Client: The target is the methylated-DNA-[protein]-cysteine S-methyltransferase DNA binding domain-containing protein from Eubacteriales.

Target sequence: MEKEYSQLTIDILSAIRRVPSGKVASYGAVAAAAGHPRGARMVVRVLHSLSKKEGLPWYRIVNVKGEIVLSGSGEMEQILLLKKEGVRFVSENRVEKSYFYDFK

Starting nanobody, numbered sequentially: QVQLQESGGGLVQAGGSLRLSCAASGIDISDFAAAWYRQTPGKQRERIAIILRSGTTLYVDSVKGRFTISRDDAKNTMYLQMNSLIPEDTAVYYCNLSTDFFGYSEEFWGRGTQVTVSS

Consultant: All structures and binding changes here are computed predictions rather than measurements.

Client: The binder's Thr56, in CDR2, rests against target Leu80. How does T56A change affinity?

Consultant: It probably raises it, so this mutant becomes the incumbent. Ala56 only grazes Leu80. Removing a hydroxyl beside a greasy side chain may help, but the contacts don't explain the gain.

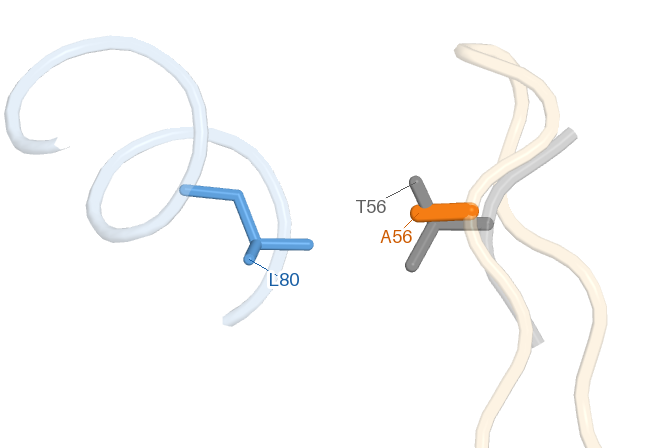
T56A beside target Leu80, with the old side chain gray, the new one orange and the target blue. The close-ups each come from a single predicted structure, whose polar contacts are dashed; some don't hold up in repeat predictions, and the text doesn't count them.

Client: Leu52 in CDR2 lies against the target helix at Met76 and Glu77. Is binding preserved, improved or reduced following L52F?

Consultant: Improved, by prediction, and we keep it. Phe52 also reaches target Ser73 and Leu80, so the broad ring probably covers the helix better. The binder's Leu58 trades Met76 for Leu80, while its Ser30 and Ser98 gain hydrogen bonds to target Lys52 and Ser73, respectively.

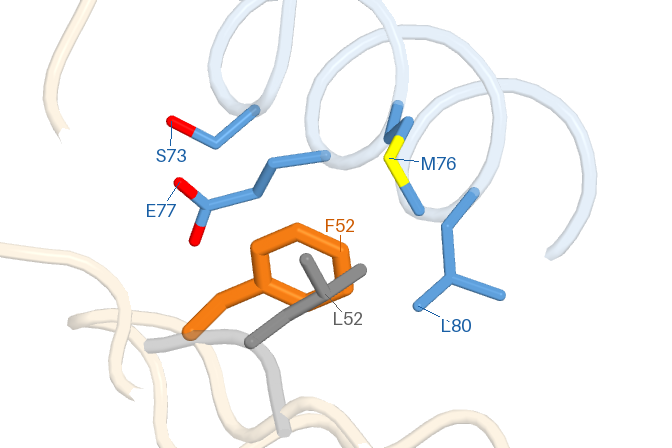
L52F with target Ser73, Met76, Glu77 and Leu80.

Client: Tighter or looser after F52Y, which adds a hydroxyl to the ring lying on that helix?

Consultant: Much looser, in the prediction, so Phe52 stays. No reliable bound arrangement emerges. The hydroxyl may lack room or a polar partner there.

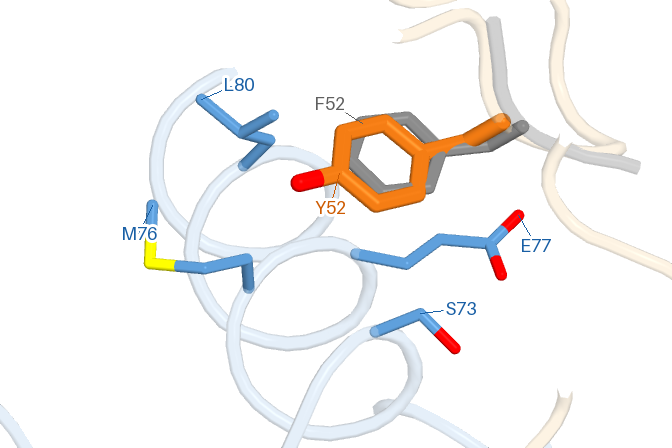
F52Y with target Ser73, Met76, Glu77 and Leu80.

Client: Phe102 in CDR3 nestles among target Tyr27, Val44, Leu47, His48, Trp58 and Leu70, with a backbone hydrogen bond to His48. What does F102S do to affinity?

Consultant: It probably lowers it sharply, and we drop the mutant. The model cannot place it with confidence. Serine is small and polar, and would presumably leave this largely hydrophobic pocket empty.

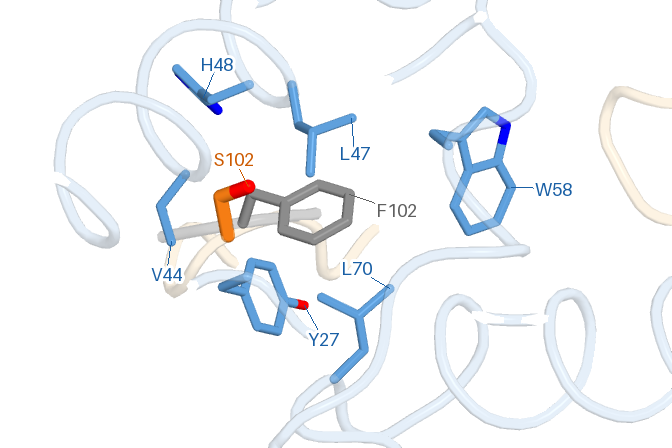
F102S with target Tyr27, Val44, Leu47, His48, Trp58 and Leu70.

Client: Next are D100N, F102Y, Y104I and S105N, all in CDR3. Asp100 hydrogen-bonds to target Ser71, Phe102 fills that pocket, Tyr104 leans on target His48, and Ser105 has no lasting contact. Is binding preserved, improved or reduced?

Consultant: Predicted binding is improved, and all four join the incumbent. Asn100 lies along target Ser71 and Gly72 and hydrogen-bonds to Ser73's side chain and backbone. Tyr102 keeps most of the pocket contacts and adds a hydrogen bond to target Tyr27. Ile104 still meets His48, Asn105 brushes Ser71, and the binder's Phe101 gains target Leu70. The new hydrogen bonds plausibly help, but no single mutation can take the credit.

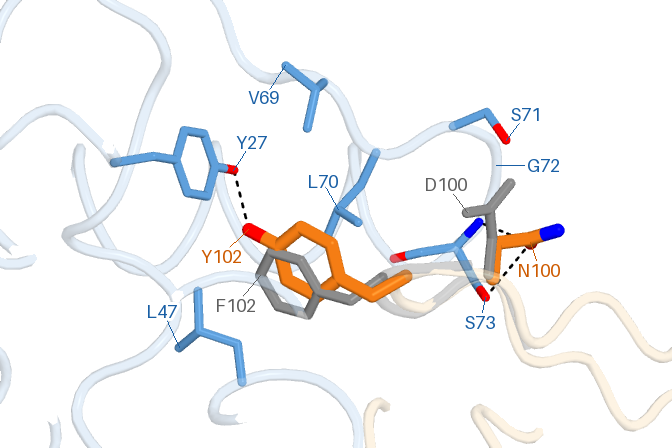
F102Y and D100N with target Tyr27, Leu47 and the stretch from Val69 to Ser73.

Client: Ala33 in CDR1 just brushes target Ser73, and Phe52 covers the helix there. Tighter or looser after A33L with F52Y?

Consultant: Far looser is the prediction, with no dependable complex, so neither is kept. F52Y did this alone earlier, so we learn little about Leu33.

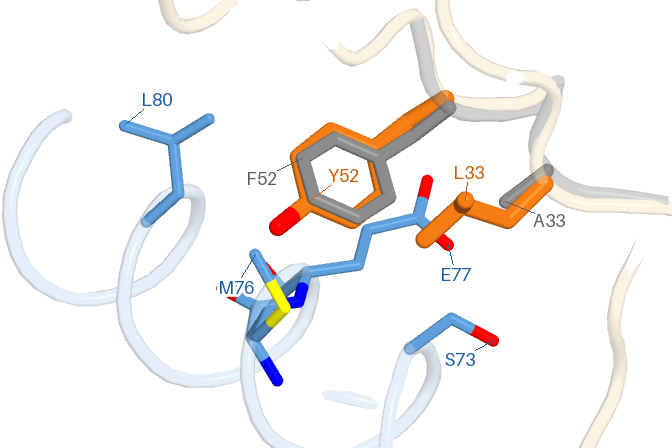
F52Y and A33L, laid onto the earlier design's pose, with target Ser73, Met76, Glu77 and Leu80.

Client: How do I50L, R53E, S98R and I104V change affinity? Ile50 sits on target Met76, Arg53 now only grazes Lys52 and Glu77, Ser98 hydrogen-bonds to Ser73, and Ile104 rests on His48.

Consultant: They probably lower it greatly, and the incumbent stands. Leu50 keeps Met76, but Glu53 brings a negative charge close to target Glu77. Arg98 touches Ser73 without the hydrogen bond, and Val104 hardly reaches His48. The binder's Asn100 gains backbone hydrogen bonds to target Ser73 and Gly74. Repulsion is a reasonable suspect, though the four effects can't be separated.

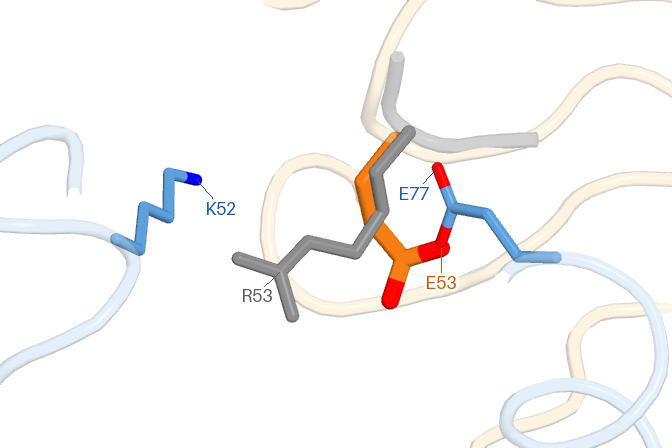
R53E with target Lys52 and Glu77.

Client: Phe101 in CDR3 presses against target Ser51, Trp58 and Leu70. Is binding preserved, improved or reduced by F101H plus F52Y at the helix?

Consultant: Heavily reduced, the model says, so we discard both. Again it finds no convincing placement. Histidine is more polar than phenylalanine, but Tyr52 could account for the whole loss.

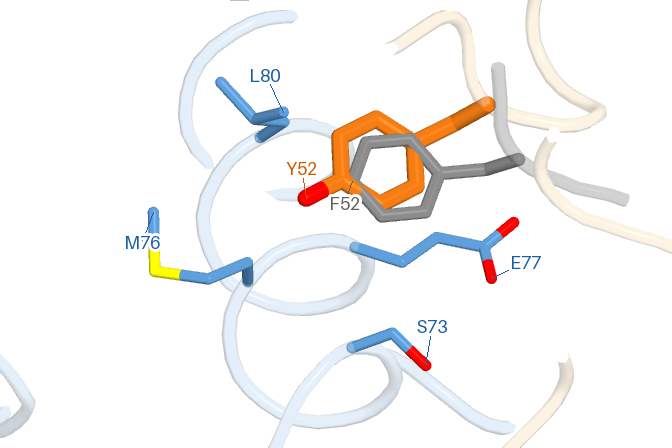
F52Y with target Ser73, Met76, Glu77 and Leu80.

Client: Arg53 in CDR2 makes only glancing contact with target Lys52 and Glu77. Tighter or looser after R53W?

Consultant: Neither, really, as predicted, so the incumbent keeps arginine. Trp53 settles against target Lys52 and Trp58, and the binder's Ser30 adds a backbone hydrogen bond to Lys52. The added packing may just offset losing a positive charge near Glu77.

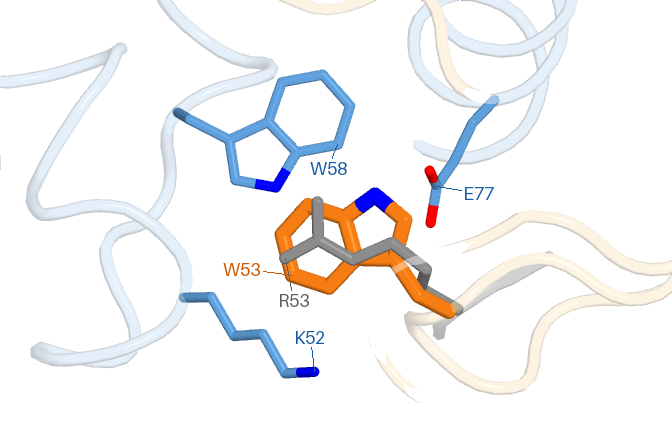
R53W with target Lys52, Trp58 and Glu77.

Client: What do S30P, F52L, R53K and S98I do to affinity? Ser30 and Ser98 hydrogen-bond to target Lys52 and Ser73, Phe52 covers the helix, and Arg53 grazes Lys52 and Glu77.

Consultant: They probably lower it, and none is kept. Pro30 and Ile98 lose those hydrogen bonds, and Leu52 falls short of Ser73. Lys53 gains a backbone hydrogen bond to Glu77, as does the binder's Asn100 to target Ser73 and Gly74. The losses seem to outweigh these gains, though no one mutation is singled out.

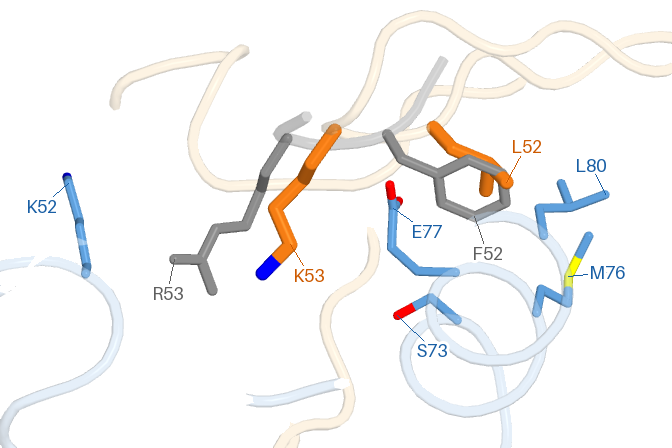
F52L and R53K with target Lys52, Ser73, Met76, Glu77 and Leu80.

Client: Phe101 meets target Ser51, Trp58 and Leu70, and Ile104 meets His48. Is binding preserved, improved or reduced following F101R and I104M?

Consultant: Greatly reduced, by prediction, so the incumbent holds. Arg101 gives up all three partners for His48, which Met104 scarcely touches. The binder's Tyr102 also loses its hydrogen bonds to target Tyr27 and His48. A charged side chain probably suits the Trp58 and Leu70 surface poorly, though Met104 may contribute.

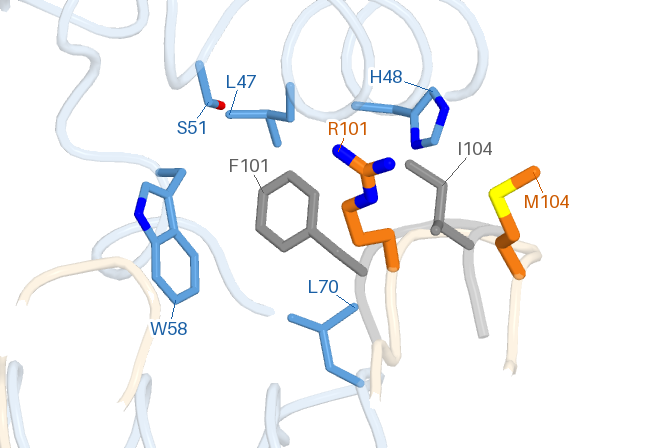
F101R and I104M with target Leu47, His48, Ser51, Trp58 and Leu70.

Client: Tighter or looser after F101S alone, replacing the ring on that same surface?

Consultant: Much looser, according to the model, and Phe101 stays. Ser101 only skims target His48 and Leu70. The binder's Asn100 loses target Gly72 and its bond to Ser73's backbone, and its Leu58 leaves target Leu80. This isolates position 101, and suggests the ring both buries hydrophobic surface and steadies the interface.

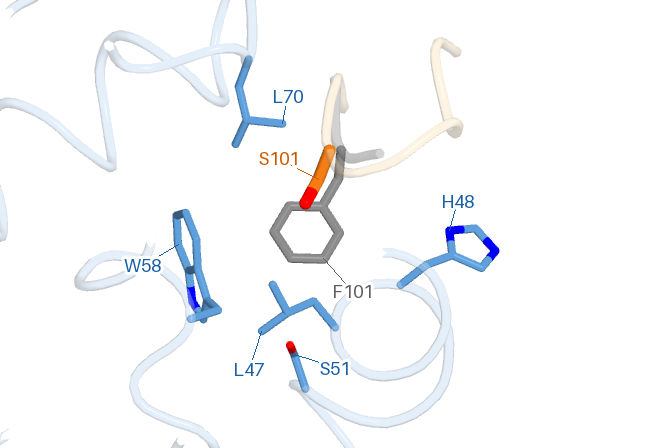
F101S with target Leu47, His48, Ser51, Trp58 and Leu70.

Client: How do S54H, N100F, Y102I and N105Q change affinity? Ser54 hydrogen-bonds to target Glu77, Asn100 to Ser73, and Tyr102 to Tyr27 and His48, while Asn105 brushes Ser71.

Consultant: They probably lower it steeply, so all are dropped. His54 keeps a hydrogen bond to Glu77 but loses the backbone one. Phe100 lies on target Ser71 and Gly72 without bonding to Ser73. Ile102 loses both hydrogen bonds and no longer reaches target Leu47 or His48, while Gln105 changes little. The binder's Arg53 gains a salt bridge to Glu77, but an underfilled pocket and lost polar contacts likely cost more.

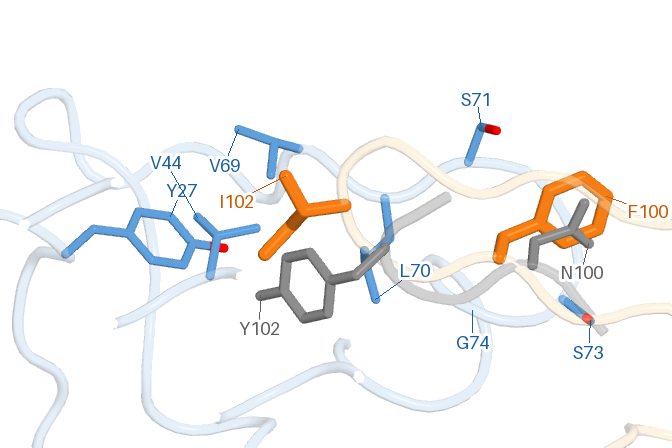
Y102I and N100F with target Tyr27, Val44, Leu70, Ser71, Ser73 and neighbors.

Client: Leu58 in CDR2 rests on target Leu80, and Tyr102 occupies the pocket by Tyr27. Is binding preserved, improved or reduced with L58P and Y102N?

Consultant: Severely reduced, in the model, and we keep neither. No trustworthy bound structure appears. A small polar residue at 102 echoes the serine result, but proline could also distort the binder's backbone.

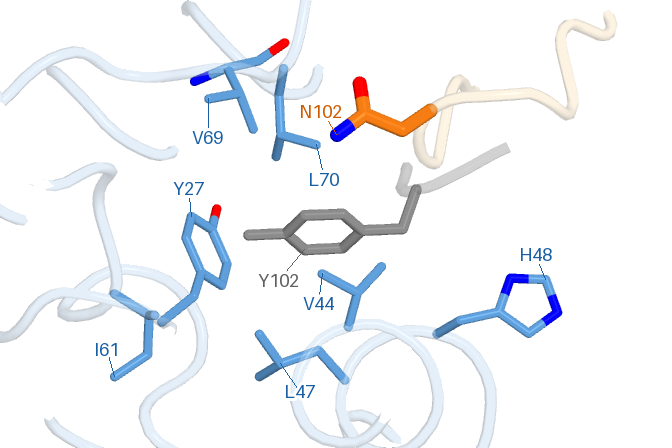
Y102N, laid onto the earlier design's pose, with target Tyr27, Val44, Leu47, His48, Ile61, Val69 and Leu70.

Client: Ser54 in CDR2 holds target Glu77 through backbone and side-chain hydrogen bonds. Tighter or looser after S54R?

Consultant: Looser, by prediction, so serine stays. Arg54 reaches target Tyr59 and Leu81 instead, losing both bonds, although the binder's Arg53 forms a salt bridge with Glu77. Serine's short reach seems better matched to this glutamate.

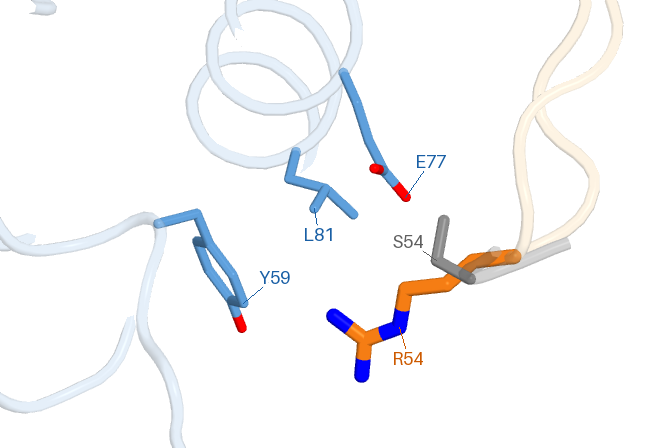
S54R with target Tyr59, Glu77 and Leu81.

Client: Arg53 grazes target Lys52 and Glu77, and Thr99 in CDR3 grazes Ser73. How does R53W with T99K change affinity?

Consultant: It probably raises it, giving a new incumbent. Trp53 again lies on target Lys52 and Trp58, and now hydrogen-bonds to Glu77 too. The binder's Ser30 gains its backbone bond to Lys52. Since R53W alone was about neutral, the gain appears to need T99K, by itself or in combination. Lys99 only brushes Ser73, so its own contacts don't say why.

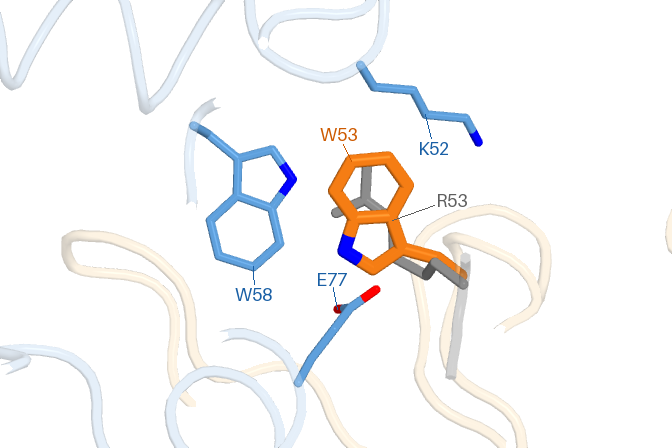
R53W with target Lys52, Trp58 and Glu77.

Client: Phe52 still spans target Ser73, Met76, Glu77 and Leu80. Is binding preserved, improved or reduced following F52L alone?

Consultant: Predicted binding is reduced, so phenylalanine remains. Leu52 loses Ser73, and the binder's Ser30 lets go of target Lys52. Trp53 now bonds to Glu77 through its backbone instead, and Asn100 gains a backbone bond to target Gly74. As with the earlier L52F, the ring seems to cover the helix better.

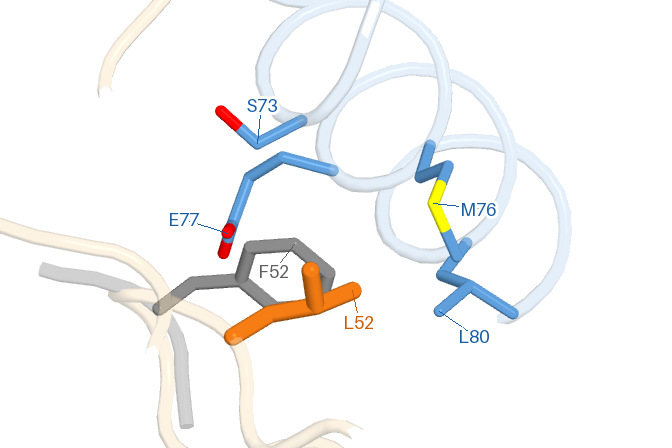
F52L with target Ser73, Met76, Glu77 and Leu80.

Client: Which design is best overall?

Consultant: The incumbent carrying L52F, R53W, T56A, T99K, D100N, F102Y, Y104I and S105N. It is predicted to bind far better than the start, with a confidently modelled interface.

Final sequence: QVQLQESGGGLVQAGGSLRLSCAASGIDISDFAAAWYRQTPGKQRERIAIIFWSGATLYVDSVKGRFTISRDDAKNTMYLQMNSLIPEDTAVYYCNLSKNFYGINEEFWGRGTQVTVSS

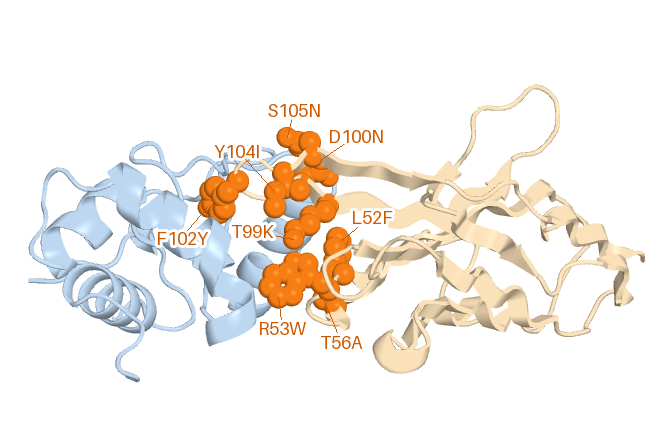
The final complex, with the target pale blue, the binder pale orange and side chains that differ from the start as orange spheres.

Client: What does this target want from a binder?

Consultant: The predictions favor three aromatic anchors. Binder position 52 takes phenylalanine against the target helix from Ser73 to Leu80. Position 101 takes phenylalanine on target Trp58 and Leu70. Position 102 takes phenylalanine or tyrosine in the pocket around target Val44 and Leu47, where tyrosine can also bond to Tyr27.

Around them, the favored design has short polar side chains: Ser54 for target Glu77, Ser98 and Asn100 for Ser73, and Ser30 and Asp31 for Lys52, the aspartate forming a salt bridge. Alanine is preferred to threonine at 56, and Trp53 helps when paired with Lys99.

The predictions argue against tyrosine or leucine at 52, serine at 101 or 102, and arginine at 54. With less certainty, since these came in combinations, they also disfavor arginine at 101, isoleucine or asparagine at 102, and a negative charge at 53 beside target Glu77.